The target is an MmcQ/YjbR family DNA-binding protein from Chloroflexota.

Target sequence: MTNQHFPHKATLDRLLLQLPGVQGGQAFGYPAYKIDRKIFLFVDGTGIAIKLPAARVQDLIASDDPAMGPLEVETGVVWREWVSIDRADPEDYAQDMPLVAESIEFVLSRR

Starting binder sequence: RRARRRRFRNSIFEDIREKMSKLTEEQRKVFRAALREAGDADDANDDAFEELYRLLERLLEEDARASGRARRSQ

In silico complex, binder last:
Amino acid sequence: MTNQHFPHKATLDRLLLQLPGVQGGQAFGYPAYKIDRKIFLFVDGTGIAIKLPAARVQDLIASDDPAMGPLEVETGVVWREWVSIDRADPEDYAQDMPLVAESIEFVLSRR
Amino acid sequence: RRARRRRFRNSIFEDIREKMSKLTEEQRKVFRAALREAGDADDANDDAFEELYRLLERLLEEDARASGRARRSQ
């Protein structure tokens, strides 16, 4: 059975689309969010991926937050500037808003 | 893979991996290189990610054509 709906999208829309300059978009046909026409966060399964500096991603993966993980896009291919976050309760993505702010700053600084 | 933190739950990358399993080794090498670059690109936008997926579709079409299935009557 194909799941067209992402259980956390409504929460992400509420948290993210209120931010100045953030617009909706798509990554591989899945919901995504962009700033200055660049994707900084996209939906992956029940989780999200957030674009951050590689060193920051490694710190998060090494932390004791069990929701954090690497984004393995293919066997042996890890996107080093993206952290994967998977939280069971969609409302818990509110915890990640500081990382969203870091990501927006990161993406804007590379211009 | 016994130690995965993330299961395959409606993941776009699991779909991509399944499609890649149908490619030749040379085609997988091409797509892996493109995939590796895309996530870390400074201009990762809607069009760039869509173009990556279209590359995958194009490579799959090359296999169908190379097998002679569609072109043999032309």

All structures and binding outcomes here are computed predictions, and none has been measured.

## Design 1: positions 35, 36 and 43

The starting binder, the first incumbent, takes three swaps: leucine 35 to phenylalanine, arginine 36 to methionine and aspartate 43 to phenylalanine. In helix 3, Leu35 touches the target's Val73, Glu74 and Trp79, and Arg36 its Val77, while the loop residue Asp43 grazes its Lys38. This design is predicted to underperform the incumbent.

Met36 keeps its contact and Phe43 finds the target's Trp82, but Phe35 loses Glu74 and the backbone hydrogen bond to Trp79. The ring may be too bulky to seat helix 3 as leucine does.

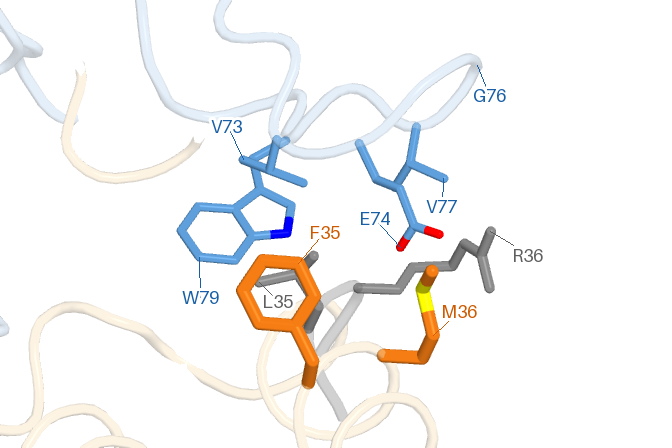
Leucine 35 to phenylalanine and arginine 36 to methionine, with old side chains in gray, new ones in orange and the target's Val73, Glu74, Val77 and Trp79 in blue. Throughout, dashed lines are the polar contacts of just the one model drawn; a bond that most other predictions lack is treated as absent in the text.

## Design 2: positions 35, 38 and 45

The swaps are leucine 35 to isoleucine, alanine 38 to glutamate and asparagine 45 to glutamate. Beside the well-seated Leu35, Ala38 only brushes the target's Trp79, and Asn45 its Arg37, Lys38 and Ile39. All told, the variant is expected to bind more weakly.

Neither glutamate gains a firm partner. Ile35 keeps the bond to Trp79 but, like phenylalanine, loses the target's Glu74, so leucine's shape may matter here.

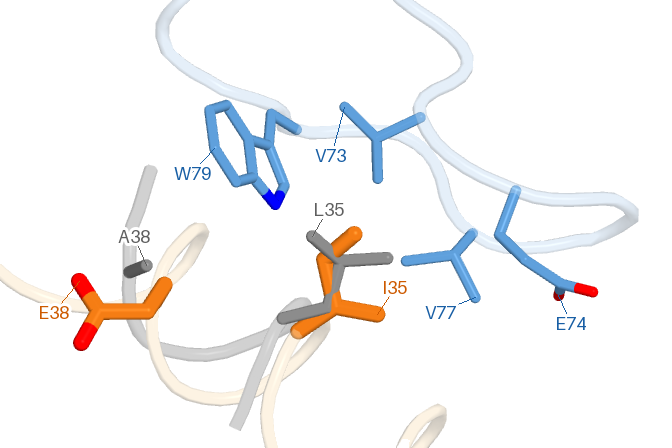
Leucine 35 to isoleucine and alanine 38 to glutamate, with the target's Val73, Glu74, Val77 and Trp79.

## Design 3: positions 10, 39 and 45

This design changes asparagine 10 to lysine, glycine 39 to alanine and asparagine 45 to aspartate. Through their backbones, Asn10 hydrogen-bonds to the target's Tyr30 and Gly45, and Gly39 to its Lys51 and Trp82; Asn45 is peripheral. Against the incumbent, predicted binding is judged worse.

The binder shifts, and Lys10 and Ala39 lose those bonds, with Ala39 leaning on the target's Trp79 instead. Asp45 stays marginal. Even a methyl group at 39 may hold the helix away from the surface.

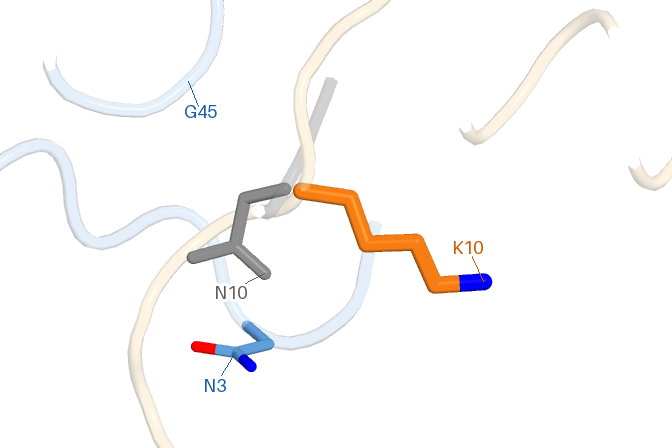
Asparagine 10 to lysine, with the target's Asn3 and Gly45.

## Design 4: positions 13 and 53

The swaps are phenylalanine 13 to arginine in helix 2 and tyrosine 53 to arginine in helix 4. Phe13 sits among the target's Phe28, Phe42, Asp44, Leu71, Val73 and Trp79, and Tyr53 lies against Phe28. The binder carrying both is predicted to outperform the incumbent and replaces it.

Arg13 lies along the target's Glu72 and Val73 and forms a salt bridge with Glu72, while Arg53 still touches Phe28. The binder's Ser11 and Asp15 gain hydrogen bonds to the target's Tyr30, and its Arg6 a salt bridge to Asp86. Arginine plausibly suits the acidic loop, offering a greasy stem and a charged tip, though neither swap is tested alone.

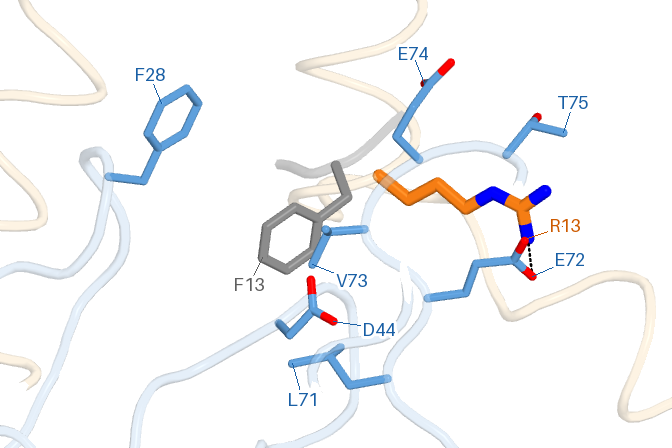
Phenylalanine 13 to arginine, with target residues including Phe28, Asp44, Glu72 and Val73.

## Design 5: positions 16 and 31

With both arginines carried forward, isoleucine 16 goes to threonine and phenylalanine 31 to tyrosine. The old residues meet the target's Phe28 from helices 2 and 3. Overall, the variant is modelled to bind more weakly.

Thr16 only skims the target's Glu74, and Tyr31 has no lasting contact. Both swaps add a hydroxyl, which probably makes a poorer surround for the nonpolar Phe28 ring.

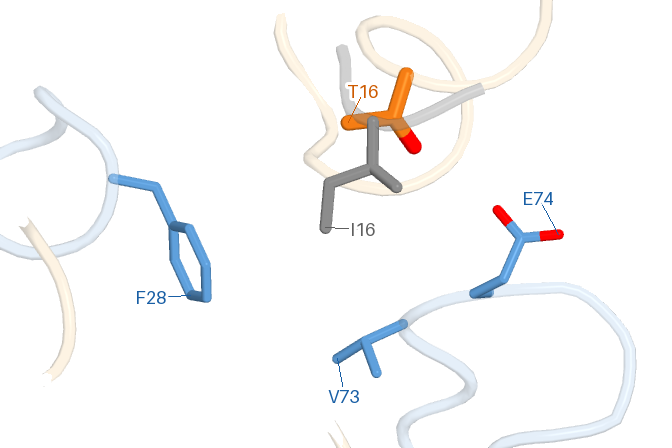
Isoleucine 16 to threonine, with the target's Phe28, Val73 and Glu74.

## Design 6: positions 31 and 39

Here phenylalanine 31 to tyrosine is paired with glycine 39 to serine. In the incumbent, Phe31 touches the target's Phe28 and Gly39 just reaches its Trp79. The computed comparison finds binding worse.

Tyr31 keeps Phe28 this time, and Ser39 rests on Trp79 and hydrogen-bonds to the target's Val78 backbone. The binder's Arg6 and Asn10, however, lose their bonds to the target's Asp86 and His5. The local contacts do not explain the decline.

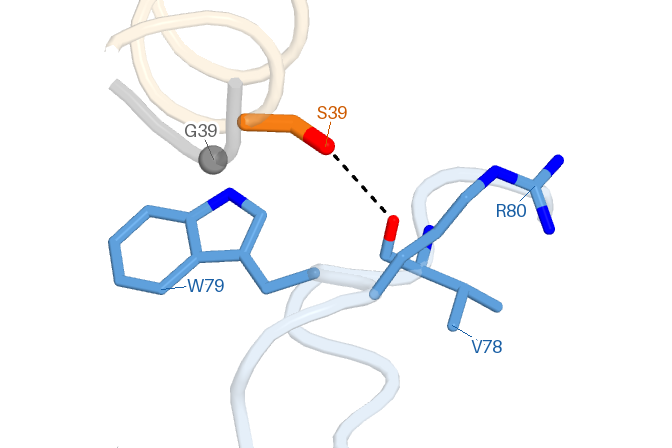
Glycine 39 to serine, with the target's Val78, Trp79 and Arg80.

## Design 7: positions 44 and 53

The swaps are alanine 44 to arginine and arginine 53 back to tyrosine. Ala44, in the loop before helix 4, shares a backbone hydrogen bond with the target's Ile39 and touches its Lys51; Arg53 touches its Phe28. This binder is expected to fall short of the incumbent.

Tyr53 retains Phe28, but Arg44 holds nothing steadily. A long cation is probably unwelcome beside the target's Lys51, although the reversal at 53 may also contribute.

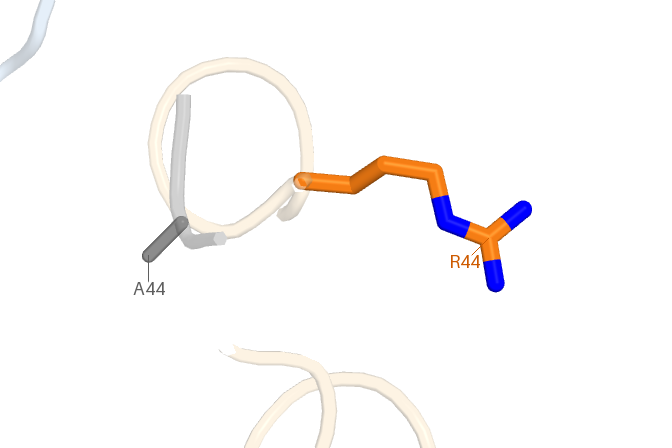
Alanine 44 to arginine, with the old binder laid onto the new pose and no target residue near enough to draw.

## Design 8: positions 12, 13 and 56

This design changes isoleucine 12 to glutamate, arginine 13 to lysine and leucine 56 to valine. Ile12 contacts the target's Phe28, Tyr30 and Asp44, with a backbone bond to the last. Arg13 pairs with the target's Glu72, and Leu56 grazes its Phe28. Taken together, the swaps are predicted to weaken binding greatly.

The binder moves, Glu12 and Lys13 both disengage, and Val56 remains marginal. A likely cause is placing a carboxylate among aromatic rings and next to the target's own Asp44, so this is no clean test of lysine.

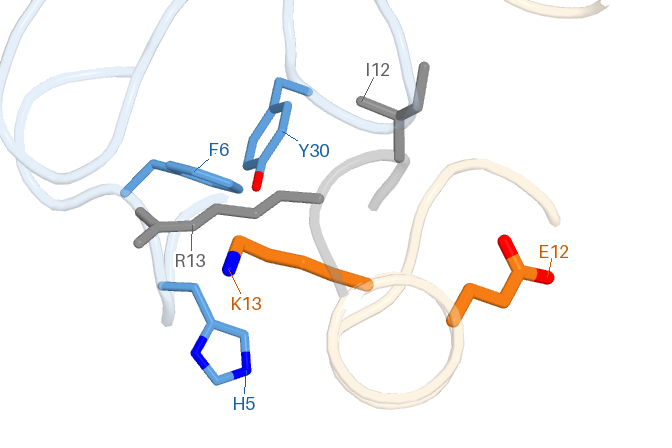
Isoleucine 12 to glutamate and arginine 13 to lysine, with the old binder laid onto the new pose and the target's His5, Phe6 and Tyr30.

## Design 9: positions 13 and 36

The swaps are arginine 13 to leucine and arginine 36 to phenylalanine. Arg13 engages the target's Glu72 and Val73, and Arg36 its Val77. Set against the incumbent, modelled binding comes out worse.

Phe36 keeps Val77. Leu13 settles against the target's Asp44, Leu71 and Val73, with a backbone bond to Asp44, but cannot form the salt bridge. That packing seems not to repay the lost charge pair.

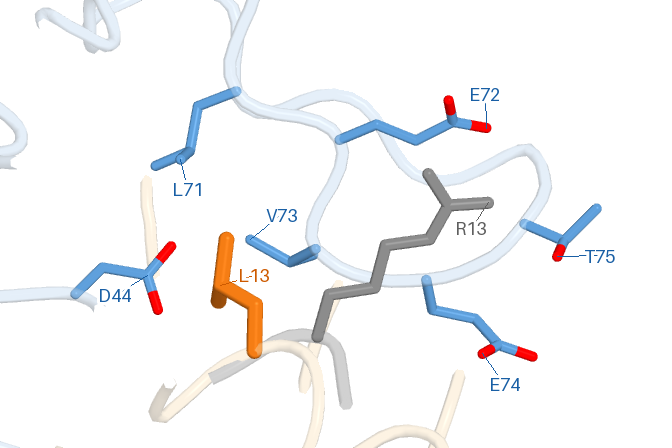
Arginine 13 to leucine, with target residues including Asp44, Leu71, Glu72 and Val73.

## Design 10: positions 13 and 49

Arginine 13, the partner of the target's Glu72, goes to histidine, and phenylalanine 49 to tyrosine. From helix 4, Phe49 contacts the target's Ala27, Ile39, Trp79 and Trp82. The resulting binder is predicted to trail the incumbent.

His13 hydrogen-bonds to the backbone of the target's Glu72 and Thr75 but makes no salt bridge. Tyr49 trades the target's Trp82 for Phe28. Either the missing charge or a hydroxyl in a greasy site could be responsible.

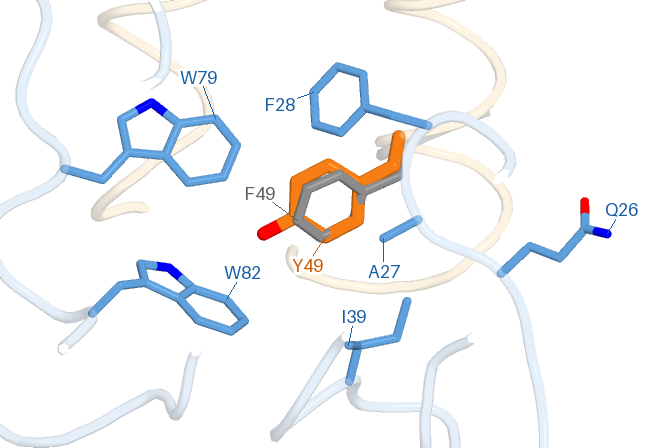
Phenylalanine 49 to tyrosine, with target residues including Ala27, Phe28, Ile39, Trp79 and Trp82.

## Design 11: positions 31 and 56

The swaps are phenylalanine 31 to arginine and leucine 56 to phenylalanine. Phe31 rests on the target's Phe28, which Leu56 only brushes. All told, the variant is expected to bind far more weakly.

Arg31 has no stable target contact, and Phe56 gets no better hold than leucine. Replacing a ring with a charge probably breaks up the hydrophobic cluster around Phe28, and added bulk at 56 may compound this.

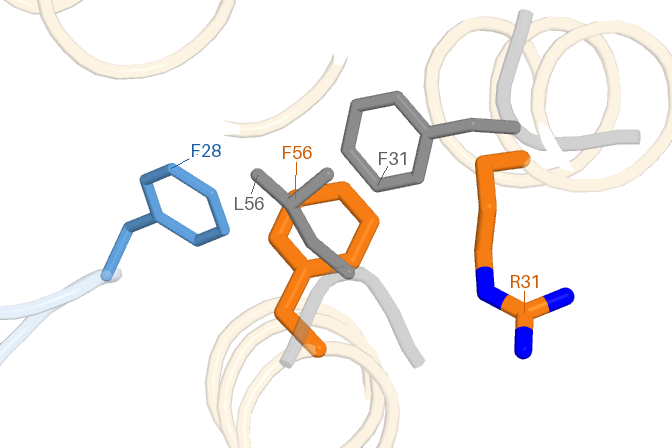
Leucine 56 to phenylalanine and phenylalanine 31 to arginine, with the target's Phe28.

## Design 12: positions 13 and 44

This design changes arginine 13 to proline and alanine 44 to proline. Arg13 holds the target's Glu72 and Val73, and Ala44 its Ile39 and Lys51. Compared with the incumbent, predicted binding is judged far worse.

Pro44 keeps alanine's contacts and adds the target's Trp82. The binder shifts, however, and Pro13 ends up on the target's Phe28 and Tyr30. Proline removes the salt bridge and may distort the start of helix 2, making position 13 the likelier cause.

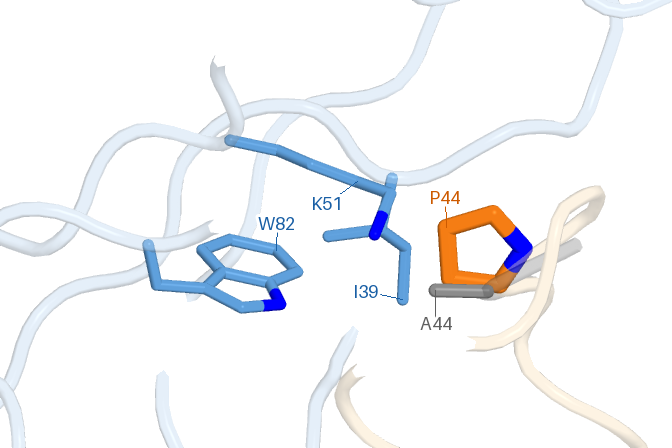
Alanine 44 to proline, with the target's Ile39, Lys51 and Trp82.

## Design 13: positions 44 and 45

The loop takes alanine 44 to tyrosine and asparagine 45 to methionine. Ala44 bonds to the target's Ile39 and touches its Lys51, while Asn45 skims its Arg37, Lys38 and Ile39. This binder is modelled to underperform the incumbent.

Tyr44 only reproduces alanine's contacts, and Met45 just reaches Arg37. Farther off, the binder's Ile16 and Phe31 leave the target's Phe28, suggesting that a bulkier loop nudges the helices out of place.

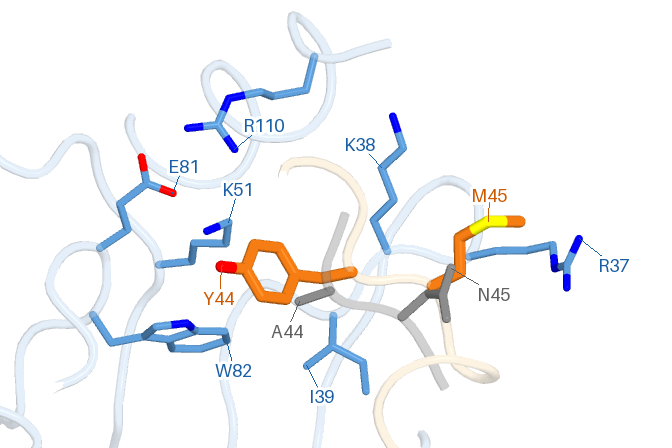
Alanine 44 to tyrosine and asparagine 45 to methionine, with target residues including Arg37, Lys38, Ile39 and Lys51.

## Design 14: positions 12 and 46

The swaps are isoleucine 12 to valine and aspartate 46 to leucine. Ile12 touches the target's Phe28, Tyr30 and Asp44, and Asp46, in helix 4, forms a salt bridge with its Lys34. On balance, the variant is predicted to bind more weakly.

Val12 trades the target's Phe28 for Phe42 and keeps the rest, whereas Leu46 makes no lasting contact. Leaving Lys34 without its acidic partner is the more evident cost.

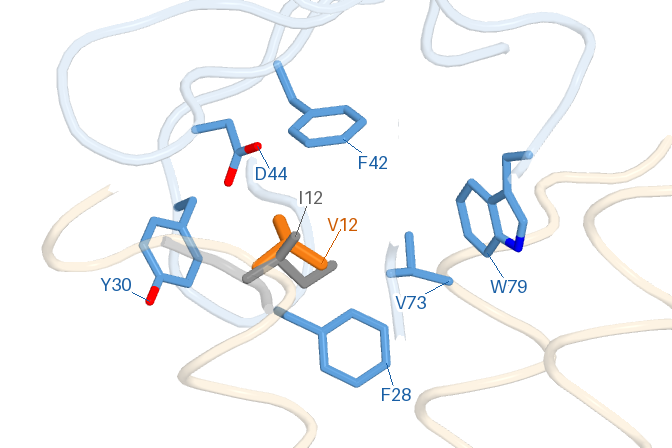
Isoleucine 12 to valine, with target residues including Phe28, Tyr30, Phe42 and Asp44.

## Design 15: positions 15 and 46

This design changes aspartate 15 to glutamate and aspartate 46 to glutamate. Asp15, in helix 2, hydrogen-bonds to the target's Tyr30, and Asp46 pairs with its Lys34. Weighed against the incumbent, computed binding is judged better, and both swaps carry forward.

Glu15 keeps its bond and also lies against Tyr30. Glu46 keeps the salt bridge, adds contact with the target's Gly25 and Ile39, and hydrogen-bonds to its Gln26 backbone. An extra methylene likely gives each acid more reach and packing surface at the same charge.

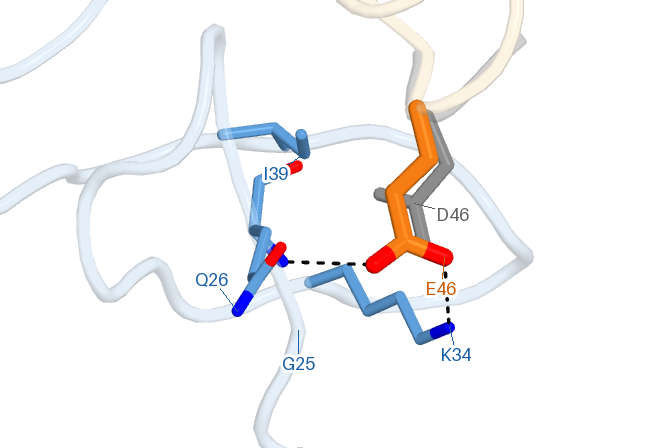
Aspartate 46 to glutamate, with the target's Gly25, Gln26, Lys34 and Ile39.

## Design 16: positions 4 and 56

The swaps are arginine 4 to proline and leucine 56 to phenylalanine. Arg4, in helix 1, has no steady target contact, and Leu56 grazes the target's Phe28. The binder carrying them is predicted to fall far behind the incumbent.

Neither new residue engages the target, yet the binder's Leu35 loses the target's Glu74 and its Phe49 loses Trp82. The effect may be indirect, through proline disturbing helix 1 or phenylalanine crowding the binder's own helices.

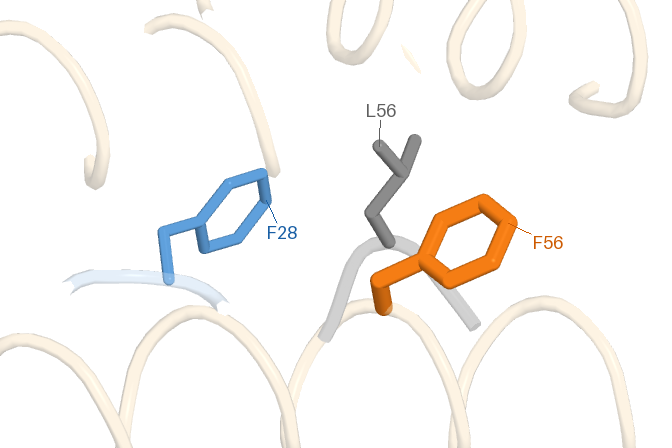
Leucine 56 to phenylalanine, with the target's Phe28.

## Design 17: positions 10, 42 and 63

The swaps are asparagine 10 to glycine, aspartate 42 to glutamate and aspartate 63 to alanine. The loop residue Asn10 touches the target's His5, Phe6 and Gly45, Asp42 forms a salt bridge with its Arg110, and Asp63 has no steady partner. All told, the variant is expected to bind more strongly, and it becomes the incumbent.

Gly10 keeps only the backbone bond to Gly45, Glu42 holds Arg110 without the salt bridge, and Ala63 stays clear. The binder's Asp43 gains contact with the target's Lys38. These contacts do not explain the gain; glycine may ease the turn into helix 2, or alanine may stabilize helix 4.

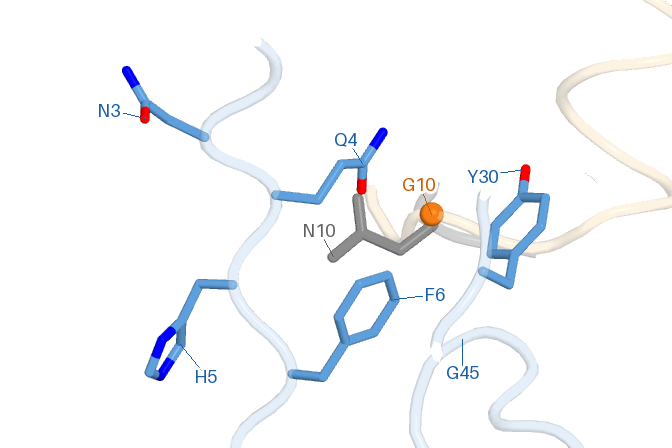
Asparagine 10 to glycine, with target residues including His5, Phe6, Tyr30 and Gly45.

## Design 18: positions 3 and 56

Alanine 3, which has no regular target contact, goes to proline, and leucine 56, at the fringe of the target's Phe28, goes to phenylalanine. Relative to the incumbent, predicted binding is rated worse.

Neither new residue holds the target, and the binder's Phe49 loses the target's Phe42. Every design with Phe56 loses ground, which hints at poor fit within the binder, although it never appears alone.

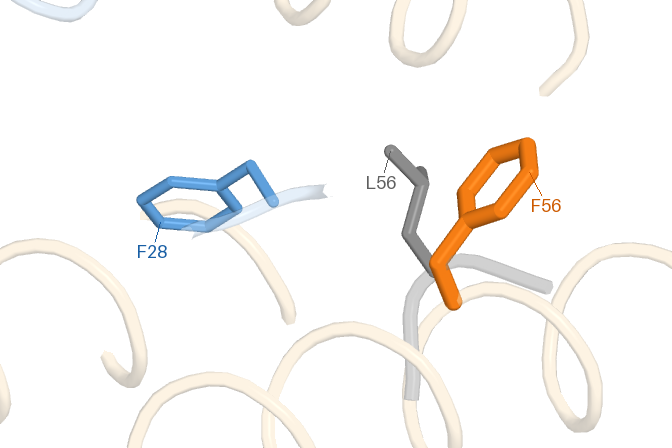
Leucine 56 to phenylalanine, beside the target's Phe28.

## Design 19: positions 13, 32 and 46

The swaps are arginine 13 to valine, arginine 32 to tyrosine and glutamate 46 to threonine. The old residues form salt bridges with the target's Glu72, Glu74 and Lys34, respectively. This binder is predicted to underperform the incumbent.

Val13 touches the target's Val73 and bonds through its backbone to Asp44. Tyr32 hydrogen-bonds to the target's Glu74 and meets Val77, while Thr46 scarcely reaches Lys34. These neutral contacts probably cannot replace the lost charge pairs.

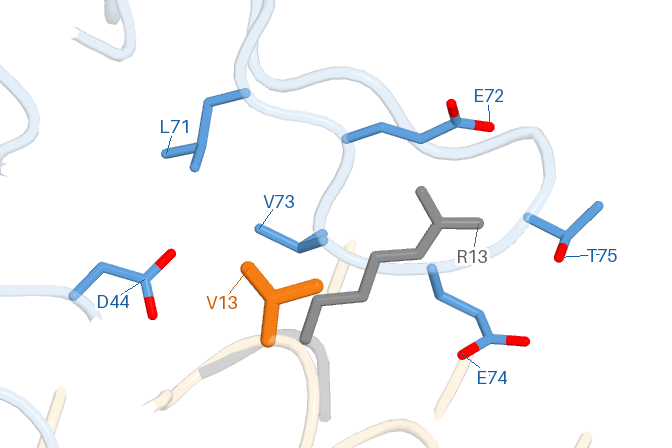
Arginine 13 to valine, with target residues including Asp44, Glu72 and Val73.

## What the predictions favor

The best overall is design 17, which also carries the swaps from designs 4 and 15. It is predicted to bind far better than the starting binder, with a confidently modelled interface.

Final binder sequence: RRARRRRFRGSIREEIREKMSKLTEEQRKVFRAALREAGDAEDANEDAFEELRRLLERLLEEAARASGRARRSQ

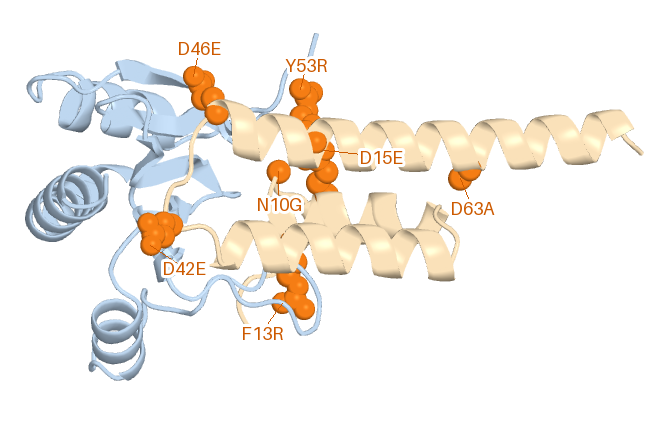
The final complex, with the target in pale blue, the binder in pale orange and side chains that differ from the start as orange spheres.

The predictions favor a largely hydrophobic surround for the target's Phe28, supplied by the binder's Ile12, Ile16, Phe31, Phe49 and Leu52, with Arg53 alongside. Phe49 also reaches the target's Ile39 and Trp79, while Leu35 fits its Val73, Glu74 and Trp79.

Around this core, they favor long side chains with complementary chemistry: arginines at binder positions 13 and 32 for the target's Glu72 and Glu74, and glutamates at 46 and 15 for its Lys34 and Tyr30. The binder's Glu42 and Asp43 meet the target's Arg110 and Lys38. Small residues appear to suit binder positions 10, 39 and 44, and the backbones at 10 and 44 bond to the target's Gly45 and Ile39.

The predictions argue against polar or charged residues at binder positions 12, 16 and 31, neutral ones at 13 and 46, proline at 4 or 13, and extra bulk at 44 or 56. Every design combines several swaps, so each of these preferences remains an inference.